# Minibinder design against a Chengkuizengella iron-sulfur cluster biosynthesis family protein

Target sequence: MQITITESAKNELMNKVNTDQYYIKLAHDAEGCGCIMSGVAQLWIVDEKDEFDLESNSEPFSILYDSRHEVFFEQEMKLDYIPNKKSFSLSSKQQIYNASMNLYKK

Starting binder: SMIMESLKKFLDELMKVLEEKPSEETFEMALEITEKYFFYFADLLDKSSSKEDREDYKDAMRLLNRTYQRIRQAFLIWLAQQ

Predicted complex (target, then binder):
Amino acid sequence: MQITITESAKNELMNKVNTDQYYIKLAHDAEGCGCIMSGVAQLWIVDEKDEFDLESNSEPFSILYDSRHEVFFEQEMKLDYIPNKKSFSLSSKQQIYNASMNLYKK
Amino acid sequence: SMIMESLKKFLDELMKVLEEKPSEETFEMALEITEKYFFYFADLLDKSSSKEDREDYKDAMRLLNRTYQRIRQAFLIWLAQQ
């Protein structure tokens, strides 16, 4: 999985997260939905890498994702930050996964 | 692949039915069918050791997930117009 992190997203993530101490994780969150197909893309700050977590190919730092949720995403995606909305956007050439994501500490 | 071509044709017909005969029942049926096939391929993926078959099953699941999200979005739009 390759994630292109835009300069805007990189600056916001580095401003909010100490990447020496924490990981950033792209989650497929289905909690409260009752169905995994109804899950949403979210960004999480996590203390540690879980058993199923893999590292994306991204710069300047990797983004974790759960290997069991790989099929809810694409192989090539873009992570952007929109300053006037104060939110992140995740998209590919084919679709928008989430137009407005917050950074959520777990 | 043969799986992907057959699945694409099936899902295209499903989307046509939704466009021609939209209803709460038709949308709910389409979501249920799409979800059922997603878990069918998930089970095949869990049981398969073939690299080629596993990639086909993952691609099928990605297509089914994308179609599921399209149906959800179309349903929300349709509900807002009712």
């Amino acid at each position: 999985m390759q994630i292109t992190i835009t300069e805007s997203a990189k600056n916001e993530l580095m401003n909010k997260v100490n990447t020496d101490q924490y990981y950033i994780k792209l989650a497929h969150d289905a909690e409260g939905c009752g169905c995994i197909m109804s899950g949403v893309a979210q960004l999480w700050i996590v203390d540690e890498k879980d058993e199923f977590d893999l590292e994306s190919n991204s710069e300047p730092f990797s983004i974790l994702y759960d290997s069991r949720h790989e099929v809810f995403f694409e192989q090539e995606m873009k992570l952007d930050y929109i300053p006037n909305k104060k939110s992140f956007s995740l998209s590919s050439k084919q679709q928008i996964y989430n137009a407005s994501m917050n950074l959520y500490k777990k | 692949s043969m799986i992907m071509e057959s699945l694409k044709k099936f899902l295209d017909e499903l989307m046509k039915v939704l466009e021609e005969k939209p209803s709460e029942e038709t949308f709910e049926m389409a979501l249920e069918i799409t979800e059922k096939y997603f878990f069918y391929f998930a089970d095949l993926l869990d049981k398969s050791s073939s690299k080629e078959d596993r990639e086909d099953y993952k691609d099928a699941m990605r297509l089914l997930n994308r179609t599921y999200q399209r149906i959800r979005q179309a349903f929300l739009i349709w509900l807002a117009q009712q």

All structures and binding effects described here are computational predictions, not experimental measurements.

## Helix 3 and the target's Val71, Phe72 and Gln95

Once S50D+M61Q+Q69R is introduced, the predicted interaction with the target is greatly strengthened, and this mutant becomes the parent. The binder's Gln69 hydrogen-bonds to the backbone of target Met37, whereas the longer Arg69 lies against target Gln95 and Tyr97, hydrogen-bonding to Gln95 and the backbone of Ile96 and Tyr97. Gln61 keeps methionine's contact with target Val71, and loop position 50 stays off the interface.

Nearby, binder Asn65 gains a hydrogen bond to the target's Phe72 backbone, and Arg62 and Arg66 reach target Gln75 and Glu74 respectively, while Arg72 leaves target Ser38. Arg69 is a plausible source of the gain, since guanidinium suits exposed backbone carbonyls, but its effect is not isolated.

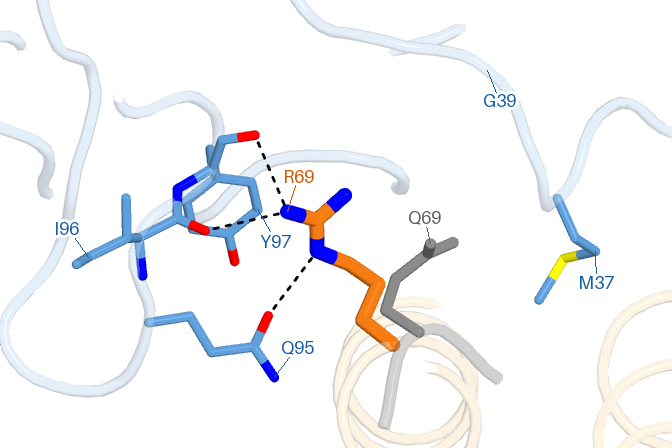
Q69R beside target Met37, Gly39, Gln95, Ile96 and Tyr97, with the old side chain gray, the new one orange and target residues blue. Each close-up shows one of several predicted models, with close polar atoms joined by dashes; the text counts only contacts that most of the models share.

Relative to the parent, N65K is predicted to strongly disfavor complex formation. The binder's Asn65 rests against target Phe72 and hydrogen-bonds to its backbone; with lysine, the model cannot place the binder reliably. A long, charged side chain probably fits poorly where a short amide sits.

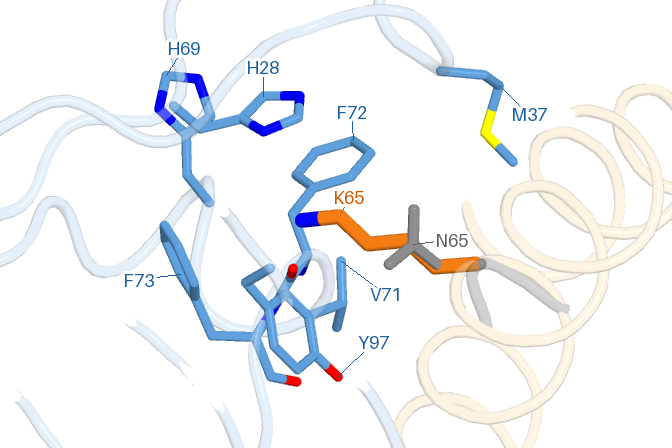
N65K overlaid on the parent's pose, near target Met37, Val71, Phe72, Phe73 and Tyr97.

If you make D56E, predicted binding goes up, and the mutation is carried forward. Neither residue at binder position 56 has a lasting target contact, but binder Arg66 gains a salt bridge to target Glu74. The benefit may be indirect, perhaps because glutamate suits a helix better than aspartate does.

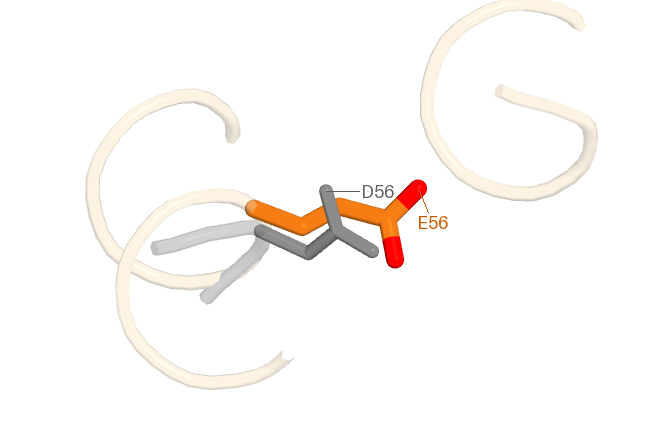
D56E, with no target residue close enough to draw.

## The Met37 loop and the Val71–Phe72 patch

As a result of Y68R, computed affinity decreases sharply. The binder's Tyr68 lies against target Met37, and the arginine mutant has no dependable docked position. Methionine pairs well with aromatic rings, so a flexible, charged replacement likely covers it poorly.

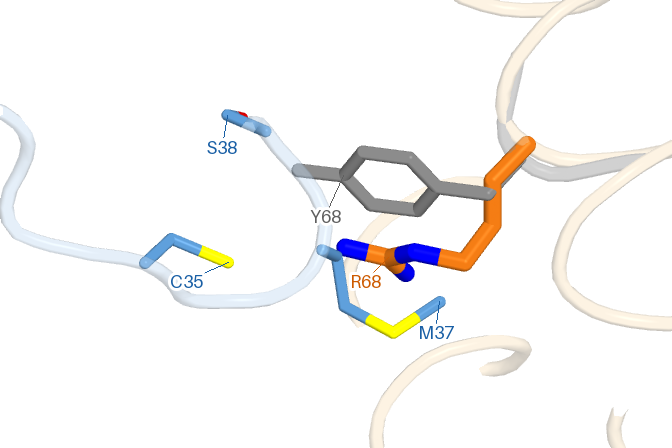
Y68R overlaid on the parent's pose, near target Cys35, Met37 and Ser38.

In the N65A mutant, the binder's modelled hold on the target is weaker. Alanine still touches target Phe72 but cannot make asparagine's hydrogen bond to its backbone, which binder Arg69 takes up instead. Binder Lys58 also loses its salt bridge to target Glu70, and Arg62 its contact with target Gln75. Together with N65K, this suggests that position 65 needs both compactness and a hydrogen-bonding group.

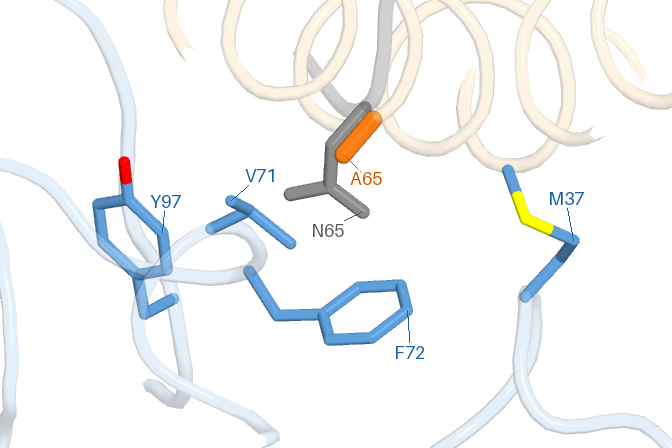
N65A beside target Met37, Val71, Phe72 and Tyr97.

Once E35D+F38V+Y68E+R69D is made, the predicted interaction is severely undermined, and the binder's placement becomes uncertain. In the parent, binder Glu35, Phe38 and Tyr68 surround target Met37, with Phe38 also touching target Val71 and Phe72. The mutant removes both rings and replaces Arg69 with an acid that cannot donate the same hydrogen bonds. Any of these losses could matter.

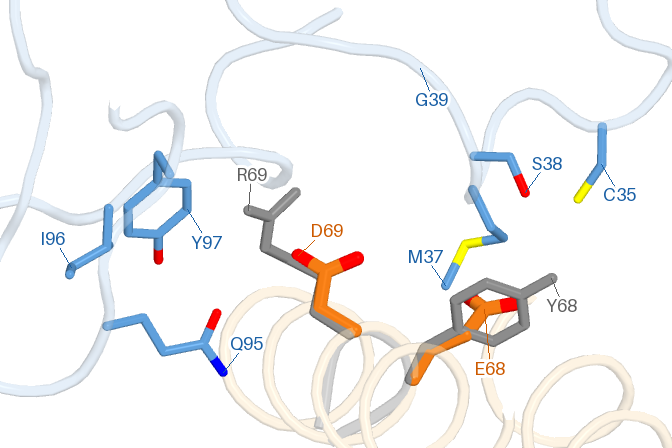
R69D and Y68E overlaid on the parent's pose, near target Met37, Ser38, Gln95, Ile96 and Tyr97.

Relative to the parent, Q61D is expected to disfavor the complex strongly. The binder's Gln61 leans on target Val71, as methionine did originally, while aspartate yields no reliable binding geometry. It is shorter than either and likely brings an unwelcome negative charge to a nonpolar spot beside target Glu70.

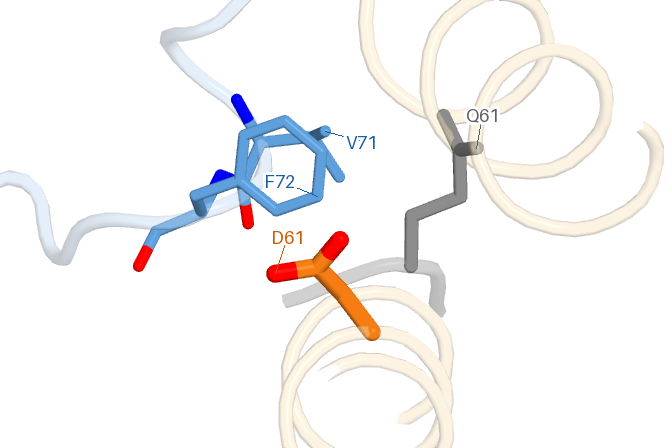
Q61D beside target Val71 and Phe72.

## Positions away from the contact face

If you make E5D+K21N+L76A, predicted binding stays about where it is, and the parent is retained. None of these binder positions, in helix 1, the following loop and helix 3, contacts the target consistently before or after. A hydrogen bond from binder Arg72 to target Ser38 disappears without evident cost.

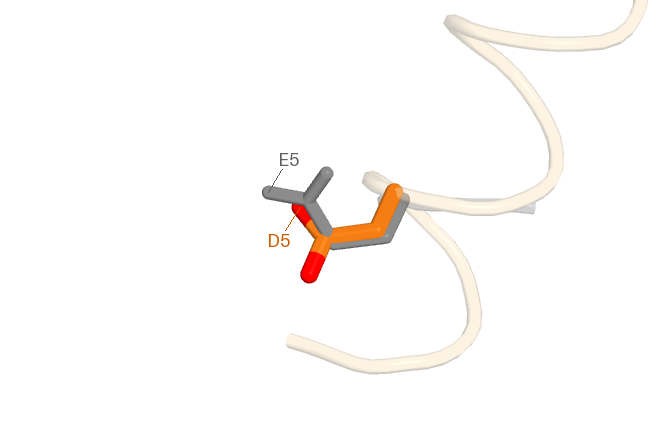
E5D, with no target residue close enough to draw.

As a result of K9E+K21N+A60L+L76A, computed affinity increases, and this becomes the parent. Again, none of the mutated residues engages the target, and the Arg72 hydrogen bond to target Ser38 is lost, so the contacts do not explain the gain. Comparison with the previous mutant points to K9E, A60L or the absence of E5D. Leu60 might stabilize helix 3, but that remains untested.

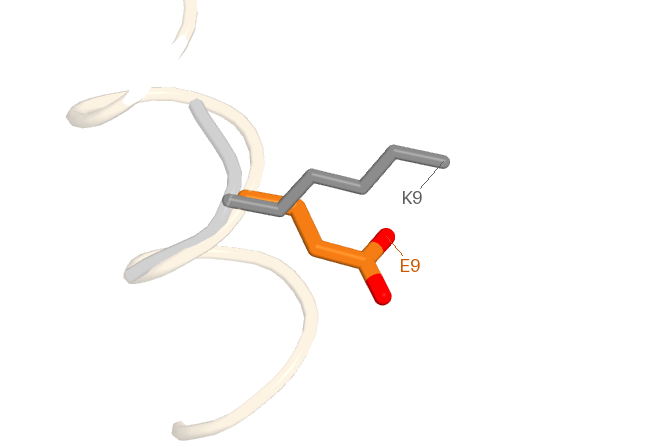
K9E, with no target residue close enough to draw.

## The arginines of helix 3

In the Q61L+R66N+R69Y+R72L mutant, the predicted hold on the target is much weaker, with no well-defined complex. The parent's Arg66 forms a salt bridge to target Glu74, touches Gln94 and Gln95, and hydrogen-bonds to Gln95 through its backbone. Replacing it together with Arg69 probably dismantles the polar network around that target loop. The changes facing target Val71 and Ser38, at binder positions 61 and 72, cannot be judged separately.

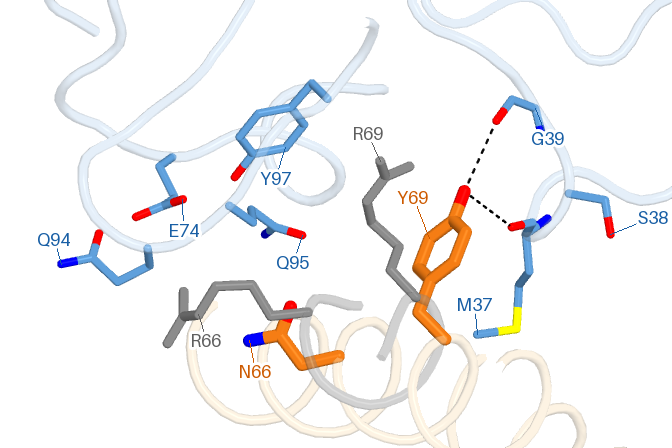
R69Y and R66N near target Met37, Ser38, Glu74, Gln94, Gln95 and Tyr97.

Once E35Q+R62Q+R69L is in place, the modelled interaction is heavily undermined. Nonpolar contacts survive at the mutated binder positions: Gln35 touches target Met37, Gln62 touches Val71, and Leu69 touches Gln95 and Tyr97. However, Arg62's salt bridge to target Glu70 and Arg69's hydrogen bonds are gone, and binder Lys58 leaves Glu70 and Val71. New hydrogen bonds from binder Tyr68 and Arg72 to the target's Met37–Ser38 segment do not compensate, suggesting that the lost polar links matter more.

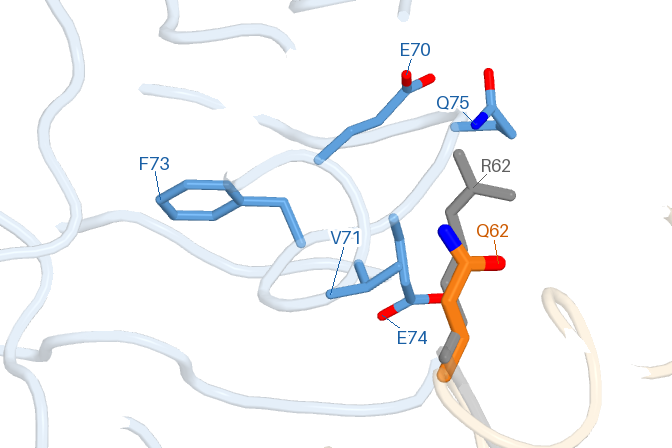
R62Q near target Glu70, Val71, Phe73, Glu74 and Gln75.

Relative to the parent, R72N is predicted to leave complex formation essentially unaffected, and it is not adopted. The binder's Arg72 touches target Ser38, while the shorter asparagine makes no lasting contact. That contact appears dispensable.

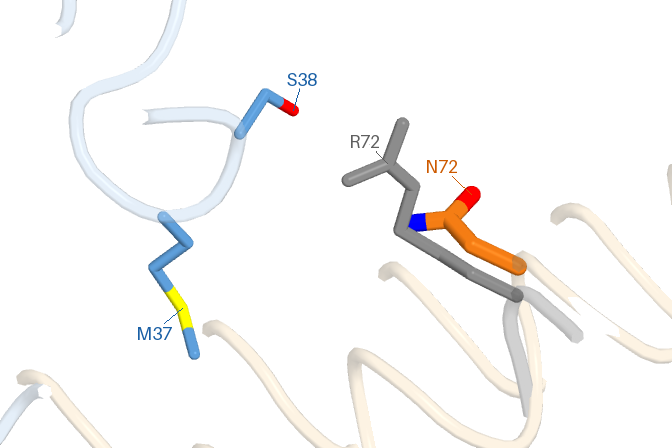
R72N near target Met37 and Ser38.

If you make R70K, expected binding stays put, and so does the parent. Either side chain at binder position 70 only grazes target Gln95, so this charge-preserving swap has little to disturb.

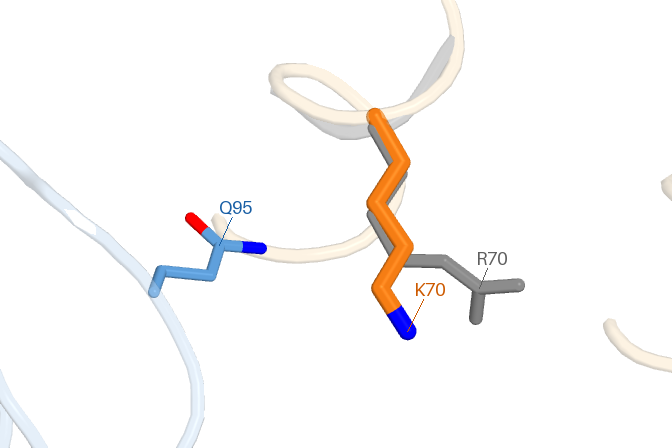
R70K near target Gln95.

## The binder's aromatic residues and their neighbors

As a result of F38M+R62K+R70M+R72K, predicted affinity decreases steeply, and the model finds no trustworthy arrangement of the partners. Methionine lacks the flat ring with which binder Phe38 spans target Met37, Val71 and Phe72, and Lys62 may not reproduce arginine's geometry at target Glu70. These are the likelier causes, since positions 70 and 72 each tolerate a different substitution, but neither is tested alone.

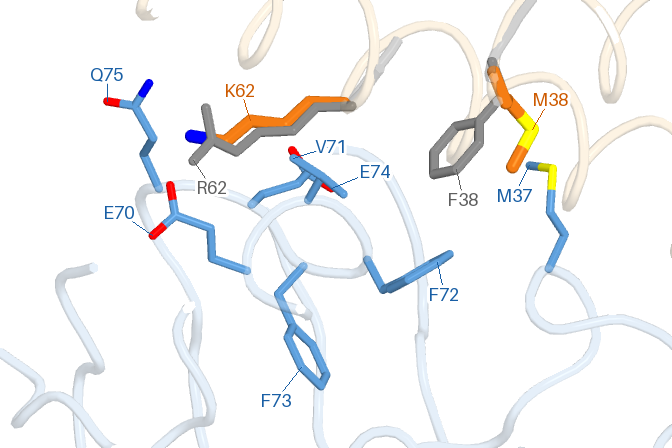
F38M and R62K overlaid on the parent's pose, near target Met37, Glu70, Val71, Phe72 and Glu74.

In the E56L+T67Q+Y68F+R69N mutant, the computed hold on the target is weaker. Binder Phe68 preserves the ring contact with target Met37. Asn69 still touches and hydrogen-bonds to target Gln95, but loses Tyr97 and the backbone hydrogen bonds to Ile96 and Tyr97. Position 67 gives up a marginal contact with Gln95, and position 56 remains out of contact. Asparagine's short reach is a plausible cause, although removing the earlier beneficial Glu56 may contribute.

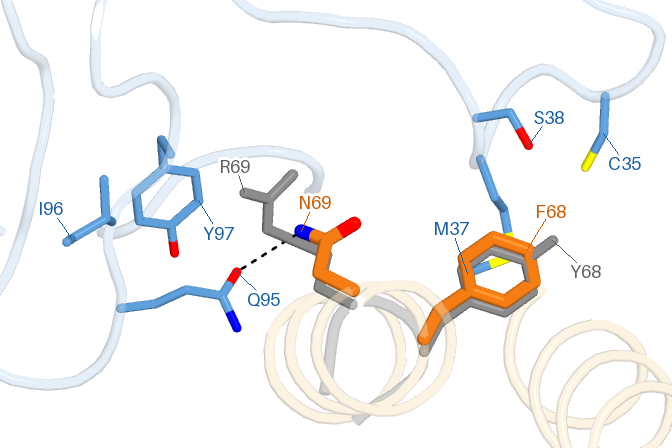
R69N and Y68F near target Met37, Ser38, Gln95, Ile96 and Tyr97.

Once F38Y+L64E+R72M is made, the predicted interaction is greatly undermined. Binder Tyr38 keeps target Met37 and Phe72 but loses Val71, Glu64 only brushes Met37 as leucine did, and Met72 no longer holds on to Ser38. Binder Asn65 gains a hydrogen bond to the target's Val71 backbone, but Phe39 loses target Ile36, Lys58 loses close contact with Glu70, and Asp59 loses its hydrogen bond to Gln75. A hydroxyl and a carboxylate at the nonpolar patch may together displace the binder.

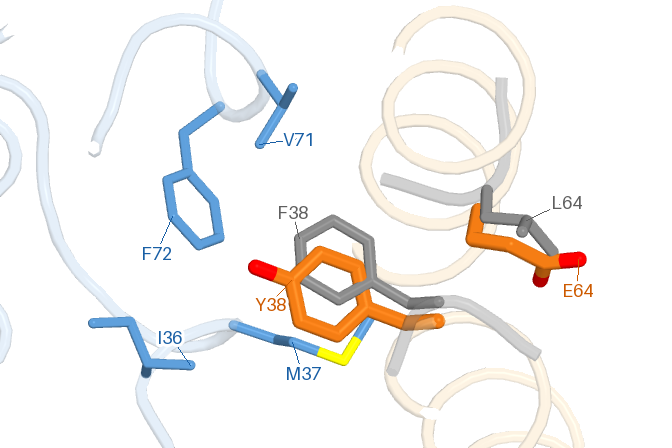
F38Y and L64E near target Ile36, Met37, Val71 and Phe72.

## The whole interface

The best design carries K9E+K21N+S50D+D56E+A60L+M61Q+Q69R+L76A. It is predicted to bind far better than the starting binder, with a confidently modelled interface.

Final sequence: SMIMESLKEFLDELMKVLEENPSEETFEMALEITEKYFFYFADLLDKSSDKEDREEYKDLQRLLNRTYRRIRQAFAIWLAQQ

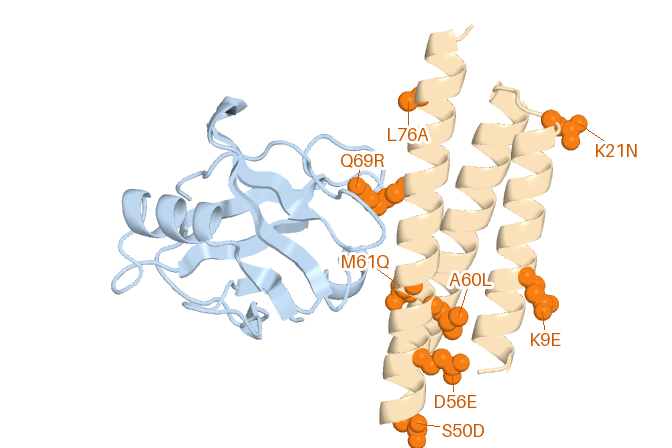
The final complex, with the target pale blue, the binder pale orange and side chains that differ from the start as orange spheres.

The predictions favor nonpolar cover over the target's Ile36, Met37, Val71 and Phe72. Binder Phe38 spans the last three, Phe39 meets Ile36, and Tyr68 supplies a ring against Met37, with Glu35 alongside. Position 61 suits a long, neutral side chain such as glutamine against Val71, and position 65 a compact asparagine that bonds to the Phe72 backbone.

Around this patch, the predictions favor long, basic side chains. Binder Lys58 and Arg62 pair with target Glu70, Arg66 pairs with Glu74, and Arg69 reaches the Gln95–Tyr97 loop and its backbone. Binder Asp59 adds a hydrogen bond to target Gln75. Positions 70 and 72 accept lysine and asparagine respectively, and changes away from the interface can also improve predicted binding.

The clearest things to avoid, each predicted to be harmful alone, are aspartate at binder position 61, lysine or alanine at 65, and arginine at 68. Every mutant that replaces Phe38, Arg62, Arg66 or Arg69 also fares worse, though always alongside other mutations, so the predictions favor keeping these residues without establishing what each contributes.